Interviewer: The target is a ParB-like nuclease: MPAQQHMERANLADLRPTQMTVGAAEVAAKRTQWAQLKPDAREKLLQSHWFPAVRGPRGRFYIVDHHHLGQALIEEAQNDVWVMQLADYSHIDSLGGNAGDNDMFWRVMEFHHWAHPYDEKGRRCSFSAIPKQLGQLNDDPYRSLAGEVRKAGGYSKDAAPYTEFLWADFFRPQFDKKQLSTADGGGLSAAAISKAVVLARSPAAEFLPGWSGTGMQTVANPHRKK

The starting nanobody is: QVQLVESGGGMVQPGGSLRLSCAASGFTSGTYVLSWVRRAPGKGPEWVSYINSNRGYTDYADSVKGRFTISRDNAKNTLYLQMNSLKPEDTALYYCARQTLLGQGDSEIIWGQGTQVTVSS

Where do they meet?

Designer: The binder's CDR3 loop lies against target D65, R143 and A159, its CDR2 meets target Q85 and L86, and its framework covers target H6, M7 and W50. Numbering is sequential along each chain. All structures and effects on binding here are computed, not measured.

Interviewer: In CDR3, G103 grazes target Y162, G105's backbone hydrogen-bonds to target D65, and I109 rests against target S48 and W50. Does binding rise after G103I+G105S+I109M?

Designer: No, it is predicted to fall. No reliable pose emerges, so contacts cannot explain why.

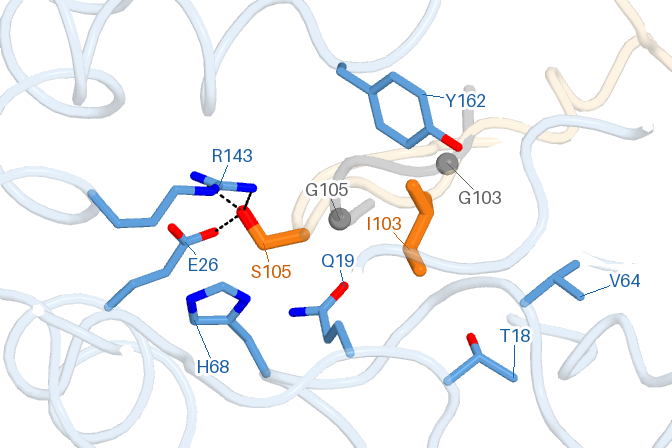
G103I+G105S near target Q19, E26 and Y162, with old side chains gray, new ones orange and target residues blue. In every panel, a dashed line is a polar contact in that particular model; the text counts only contacts that most of the models share.

Interviewer: T31 in CDR1 brushes target W114, while T100 and G105 meet target D65. Would you expect T31N+T100D+G105S to loosen the hold?

Designer: No, the modelled hold tightens, and this mutant carries forward. N31 hydrogen-bonds to target H112's backbone and S105 to target E26 and E164, while D100 stays peripheral. Either new polar link could help.

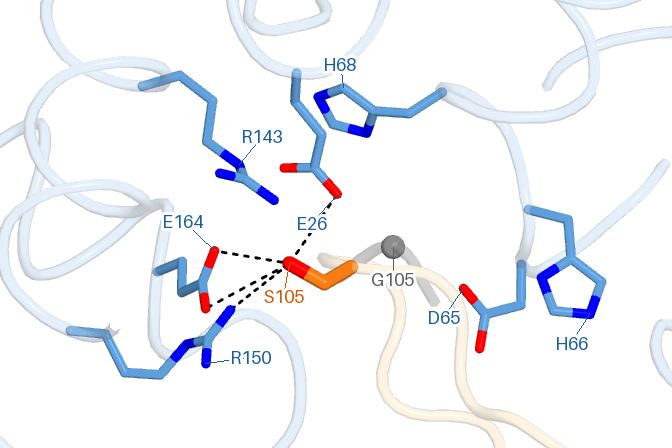
G105S with target E26, D65 and E164.

Interviewer: In CDR2, N52 bonds to target L86's backbone and D59 to target H6. L102 meets target D65, A159 and Y162. Does N52I+D59I+L102S+S105D, which also replaces that new serine, strengthen, weaken or preserve binding?

Designer: It strengthens it, by this estimate, and all four stay. Both isoleucines lie against target L86, plausibly suiting its hydrophobic side chain. S102 keeps a backbone bond to target Y162, and D105 bonds to target H68 but sits near acidic E26.

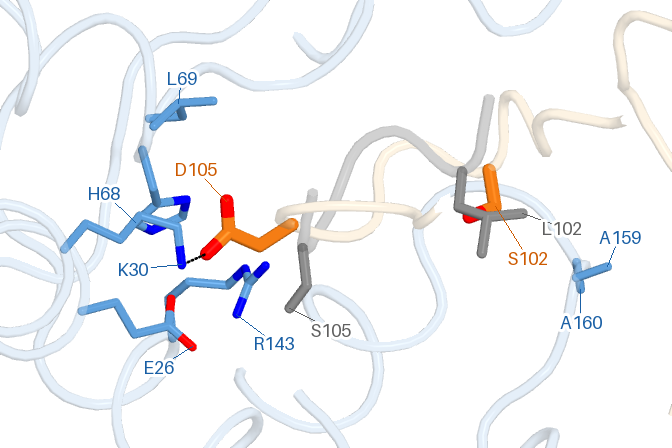
S105D+L102S with target E26, H68 and A159.

Interviewer: Y50 in CDR2 covers target M84 and bonds to Q85's backbone. D100, G103 and E108 only skim the target. Would Y50A+D100N+G103A+E108D raise or lower binding relative to the best design so far?

Designer: Lower it, the prediction says. N100 meets target A159, while A50, A103 and D108 make only glancing contact. Losing the tyrosine ring is a likely cause, though not isolated.

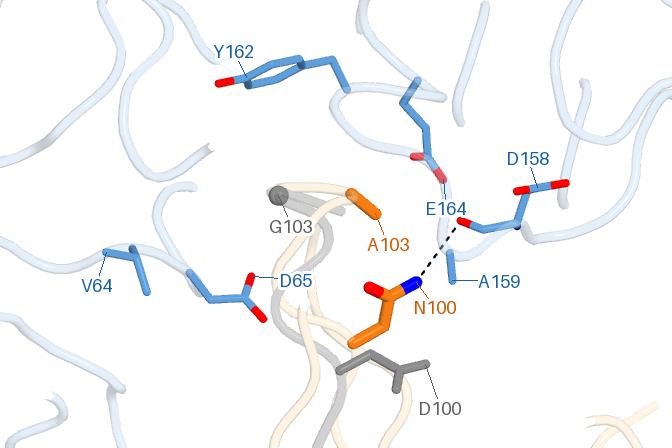
G103A+D100N with target D65, A159 and Y162.

Interviewer: R55 in CDR2 touches target Y89, H112 and W114, and Q99 in CDR3 bonds to target W50's backbone. Changing Y50 and S102 too, what is the net effect of Y50W+R55M+Q99M+S102Y?

Designer: A net loss in predicted binding. The new side chains meet target H6, W114, P52 and A159, respectively, but hydrogen bonds from binder positions 50, 55 and 99 disappear, which may outweigh that packing.

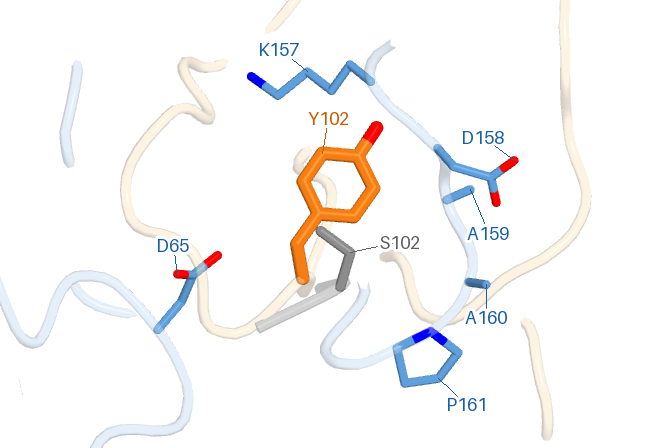
S102Y with target D158, A159 and P161.

Interviewer: D105 bonds to target H68, close to E26. Does binding rise after D105S?

Designer: Yes, computed binding rises, and serine is kept. It fits against target E26 and H68 and hydrogen-bonds to E164. Removing a negative charge beside these glutamates probably relieves repulsion.

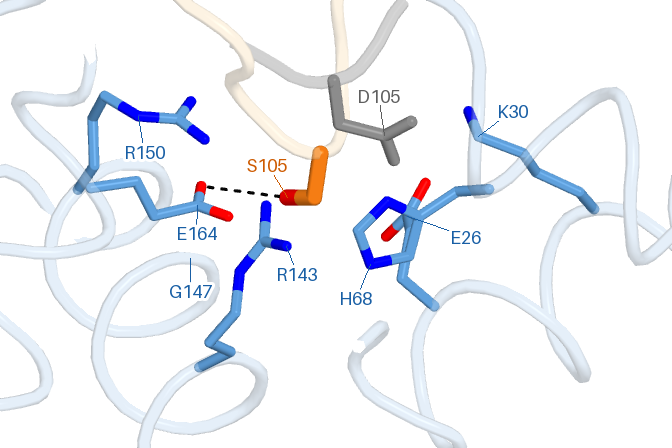
D105S with target E26, H68 and E164.

Interviewer: I52 leans on target L86. Would you expect I52N to loosen the hold?

Designer: Yes, the predicted hold loosens sharply. Asparagine scarcely reaches L86, and binder N54 and R55 lose contacts with target H112 and W114, respectively. Isoleucine's hydrophobic packing seems to seat the surrounding loop.

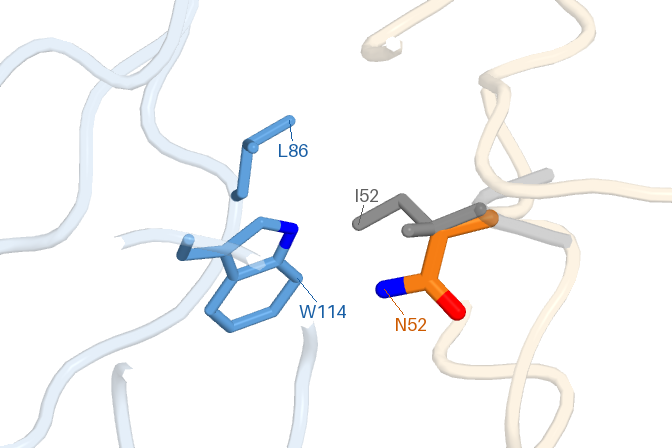
I52N with target L86 and W114.

Interviewer: F27 in CDR1 has no lasting contact, Q99 meets target W50, P52 and H66, and S105 bonds to target E164. What is your estimate for F27Y+Q99F+S105T?

Designer: Binding weakens, by this estimate. Y27 stays unengaged, F99 touches target P52, and T105 touches target K157 and E164. The pose shifts, and the hydrogen bonds lost at 99 and 105 may be responsible.

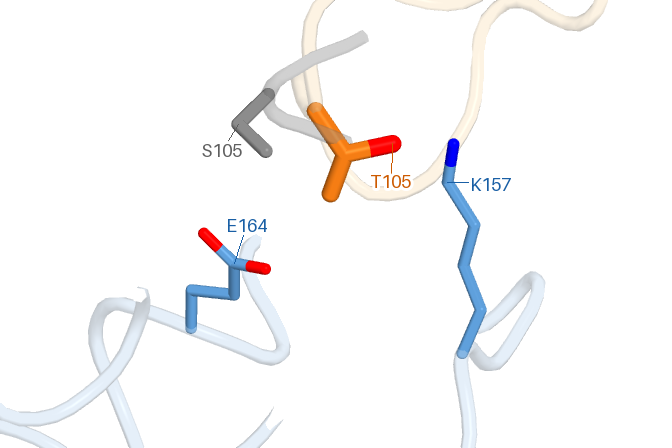
S105T with target K157 and E164, the old binder overlaid on the new pose.

Interviewer: R55 now bonds to target L86's backbone and lies across A87, H112 and W114. Would R55G raise or lower binding?

Designer: It is expected to lower it. Glycine makes no lasting contact, suggesting that this partly aromatic patch needs a side chain over it.

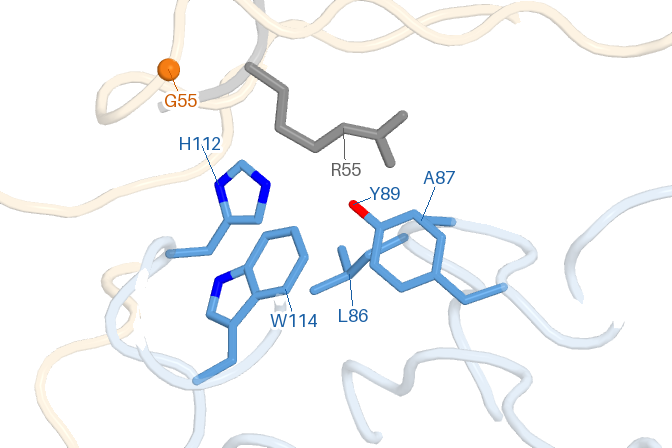
R55G with target L86, H112 and W114.

Interviewer: D100 rests against target A159, and G103's backbone bonds to target R143. What is the net effect of D100Y+G103D?

Designer: A large predicted loss. Y100 reaches target K157 and D103 forms a salt bridge with target R143, but the pose shifts and binder I52 leaves target L86. Fitting the larger residues may pull CDR2 out of place.

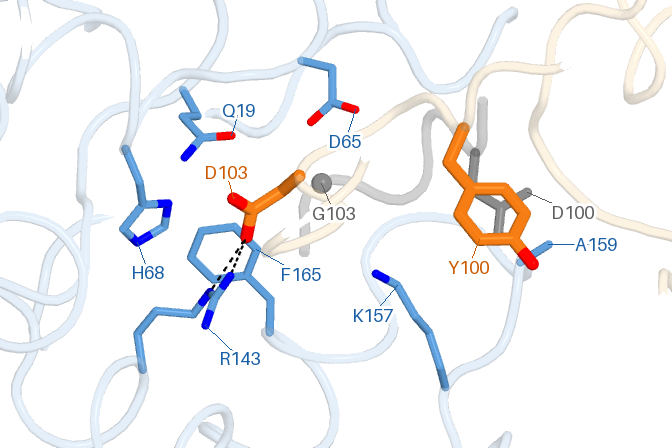
G103D+D100Y with target H68, R143 and K157.

Interviewer: Y50 meets target M7, M84 and Q85, R55 covers target H112 and W114, and I59 touches target H6. Does binding rise after Y50P+R55H+I59V?

Designer: No, modelled binding falls. V59 keeps target H6, and H55 bonds to target H112 but leaves W114, while P50 merely grazes target Q85. Reduced coverage by CDR2 is a plausible reason.

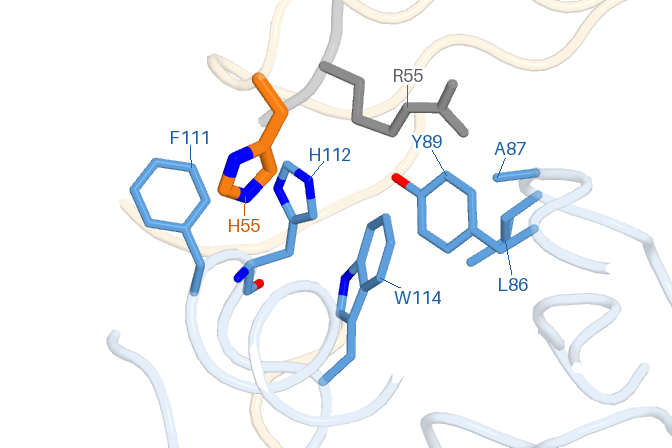
R55H with target A87, H112 and W114.

Interviewer: G56 in CDR2 has no regular partner, I59 touches target H6, Q104 bonds to target R150 and D158, and S105 to target E164. Would G56N+I59D+Q104G+S105G loosen the hold?

Designer: Yes, it is predicted to loosen. N56 stays free and D59 still meets target H6. G104's backbone bonds to target R143, but the pose shifts. The glycines remove side-chain hydrogen bonds and may leave CDR3 too flexible.

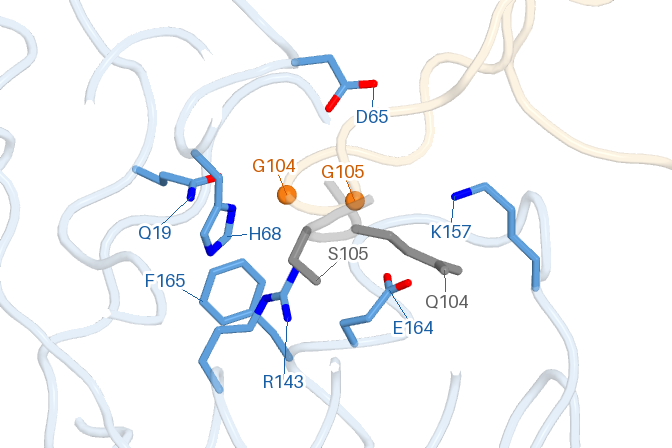
Q104G+S105G with target D65, R143 and E164.

Interviewer: I52 contacts target L86, D100 target A159, and L101 target P52 and V64. Does I52L+D100Y+L101D strengthen, weaken or preserve binding?

Designer: It weakens it greatly, by this estimate. L52 and Y100 keep those partners, but D101 moves to target L86 and W114 in an altered pose, and binder S102 loses its bond to target Y162. Charge on a hydrophobic patch is a likely culprit, though the mutations are not separated.

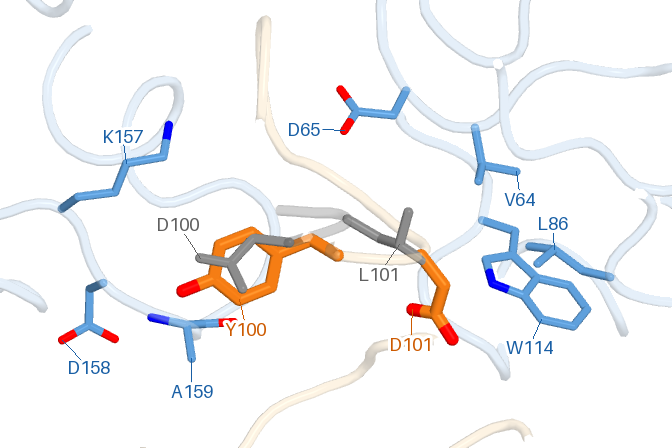
L101D+D100Y with target V64, L86 and A159.

Interviewer: R55 spans target L86, A87, H112 and W114, while S102 meets target A159 and Y162. Would R55I+S102T raise or lower binding?

Designer: Raise it, according to the prediction, making this the best design so far. I55 covers target H112 and W114, so charge appears unnecessary there. T102 keeps serine's contacts, and both its backbone and G103's bond to target D65. Either mutation could supply the gain.

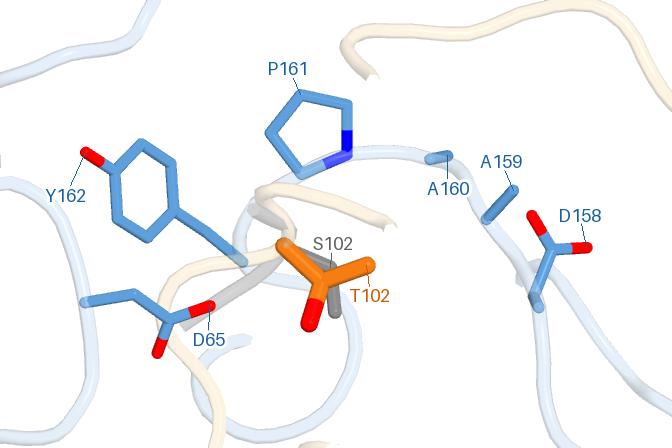
S102T with target D65, A159 and Y162.

Interviewer: S35 in CDR1 brushes target M84. S105 lies against target E26 and H68 and bonds to R150 and E164. What is the net effect of S35N+S105H?

Designer: A net loss in computed binding. N35 adds little contact. H105 still bonds to target E164, but no longer to R150, and it leaves E26 and H68. Its ring may be too large for serine's niche.

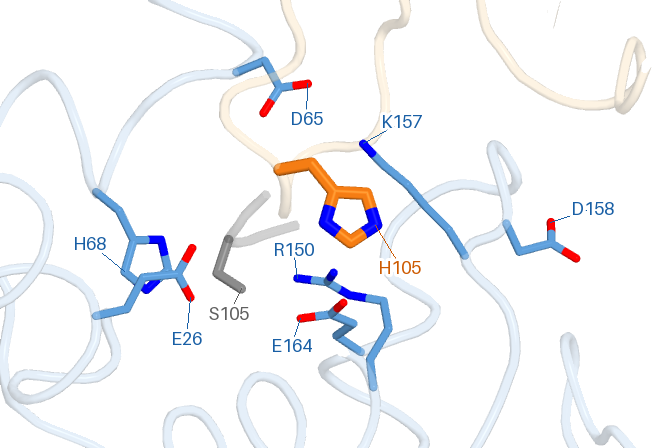
S105H with target E26, R150 and E164.

Interviewer: Q99 bonds to target H66, and S105 occupies that niche. Does binding rise after Q99L+S105Q?

Designer: No, predicted binding falls steeply. L99 touches target W50 and P52 without a hydrogen bond, and Q105 retains only target E164. Binder G103 and S107 also lose bonds, suggesting wider disruption of CDR3's polar network.

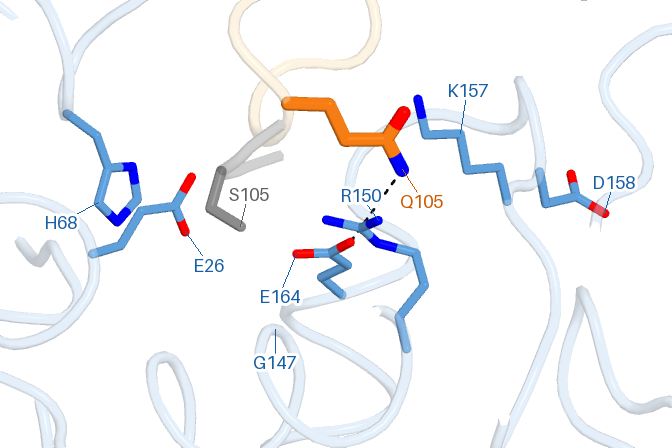
S105Q with target H68, R150 and E164.

Interviewer: Which design ranks highest overall?

Designer: The one carrying T31N+N52I+R55I+D59I+T100D+L102T+G105S. It has a confidently modelled interface and is predicted to bind far better than the start: QVQLVESGGGMVQPGGSLRLSCAASGFTSGNYVLSWVRRAPGKGPEWVSYIISNIGYTIYADSVKGRFTISRDNAKNTLYLQMNSLKPEDTALYYCARQDLTGQSDSEIIWGQGTQVTVSS

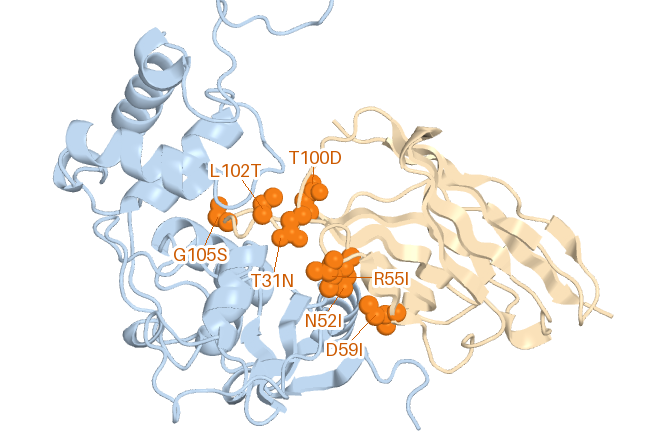
The final complex, with the target pale blue, the binder pale orange and side chains that differ from the start as orange spheres.

Interviewer: What does this target want from a binder?

Designer: The predictions favor hydrophobic coverage from CDR2: I52 on target L86, I55 across target H112 and W114, and Y50 on target M84 with a bond to Q85. In CDR3, they favor hydrophobic L101 on target P52 beside a compact polar network. Q99 bonds to target H66, the backbones of T102 and G103 to target D65, and Q104 and small, neutral S105 to target E164.

The evidence is clearest at binder positions 52, 55 and 105, where single mutations argue against asparagine, glycine and aspartate, respectively. More tentatively, the combined mutants disfavor replacing Y50, putting hydrophobic residues at 99, adding acids at 101 or 103, and enlarging 105.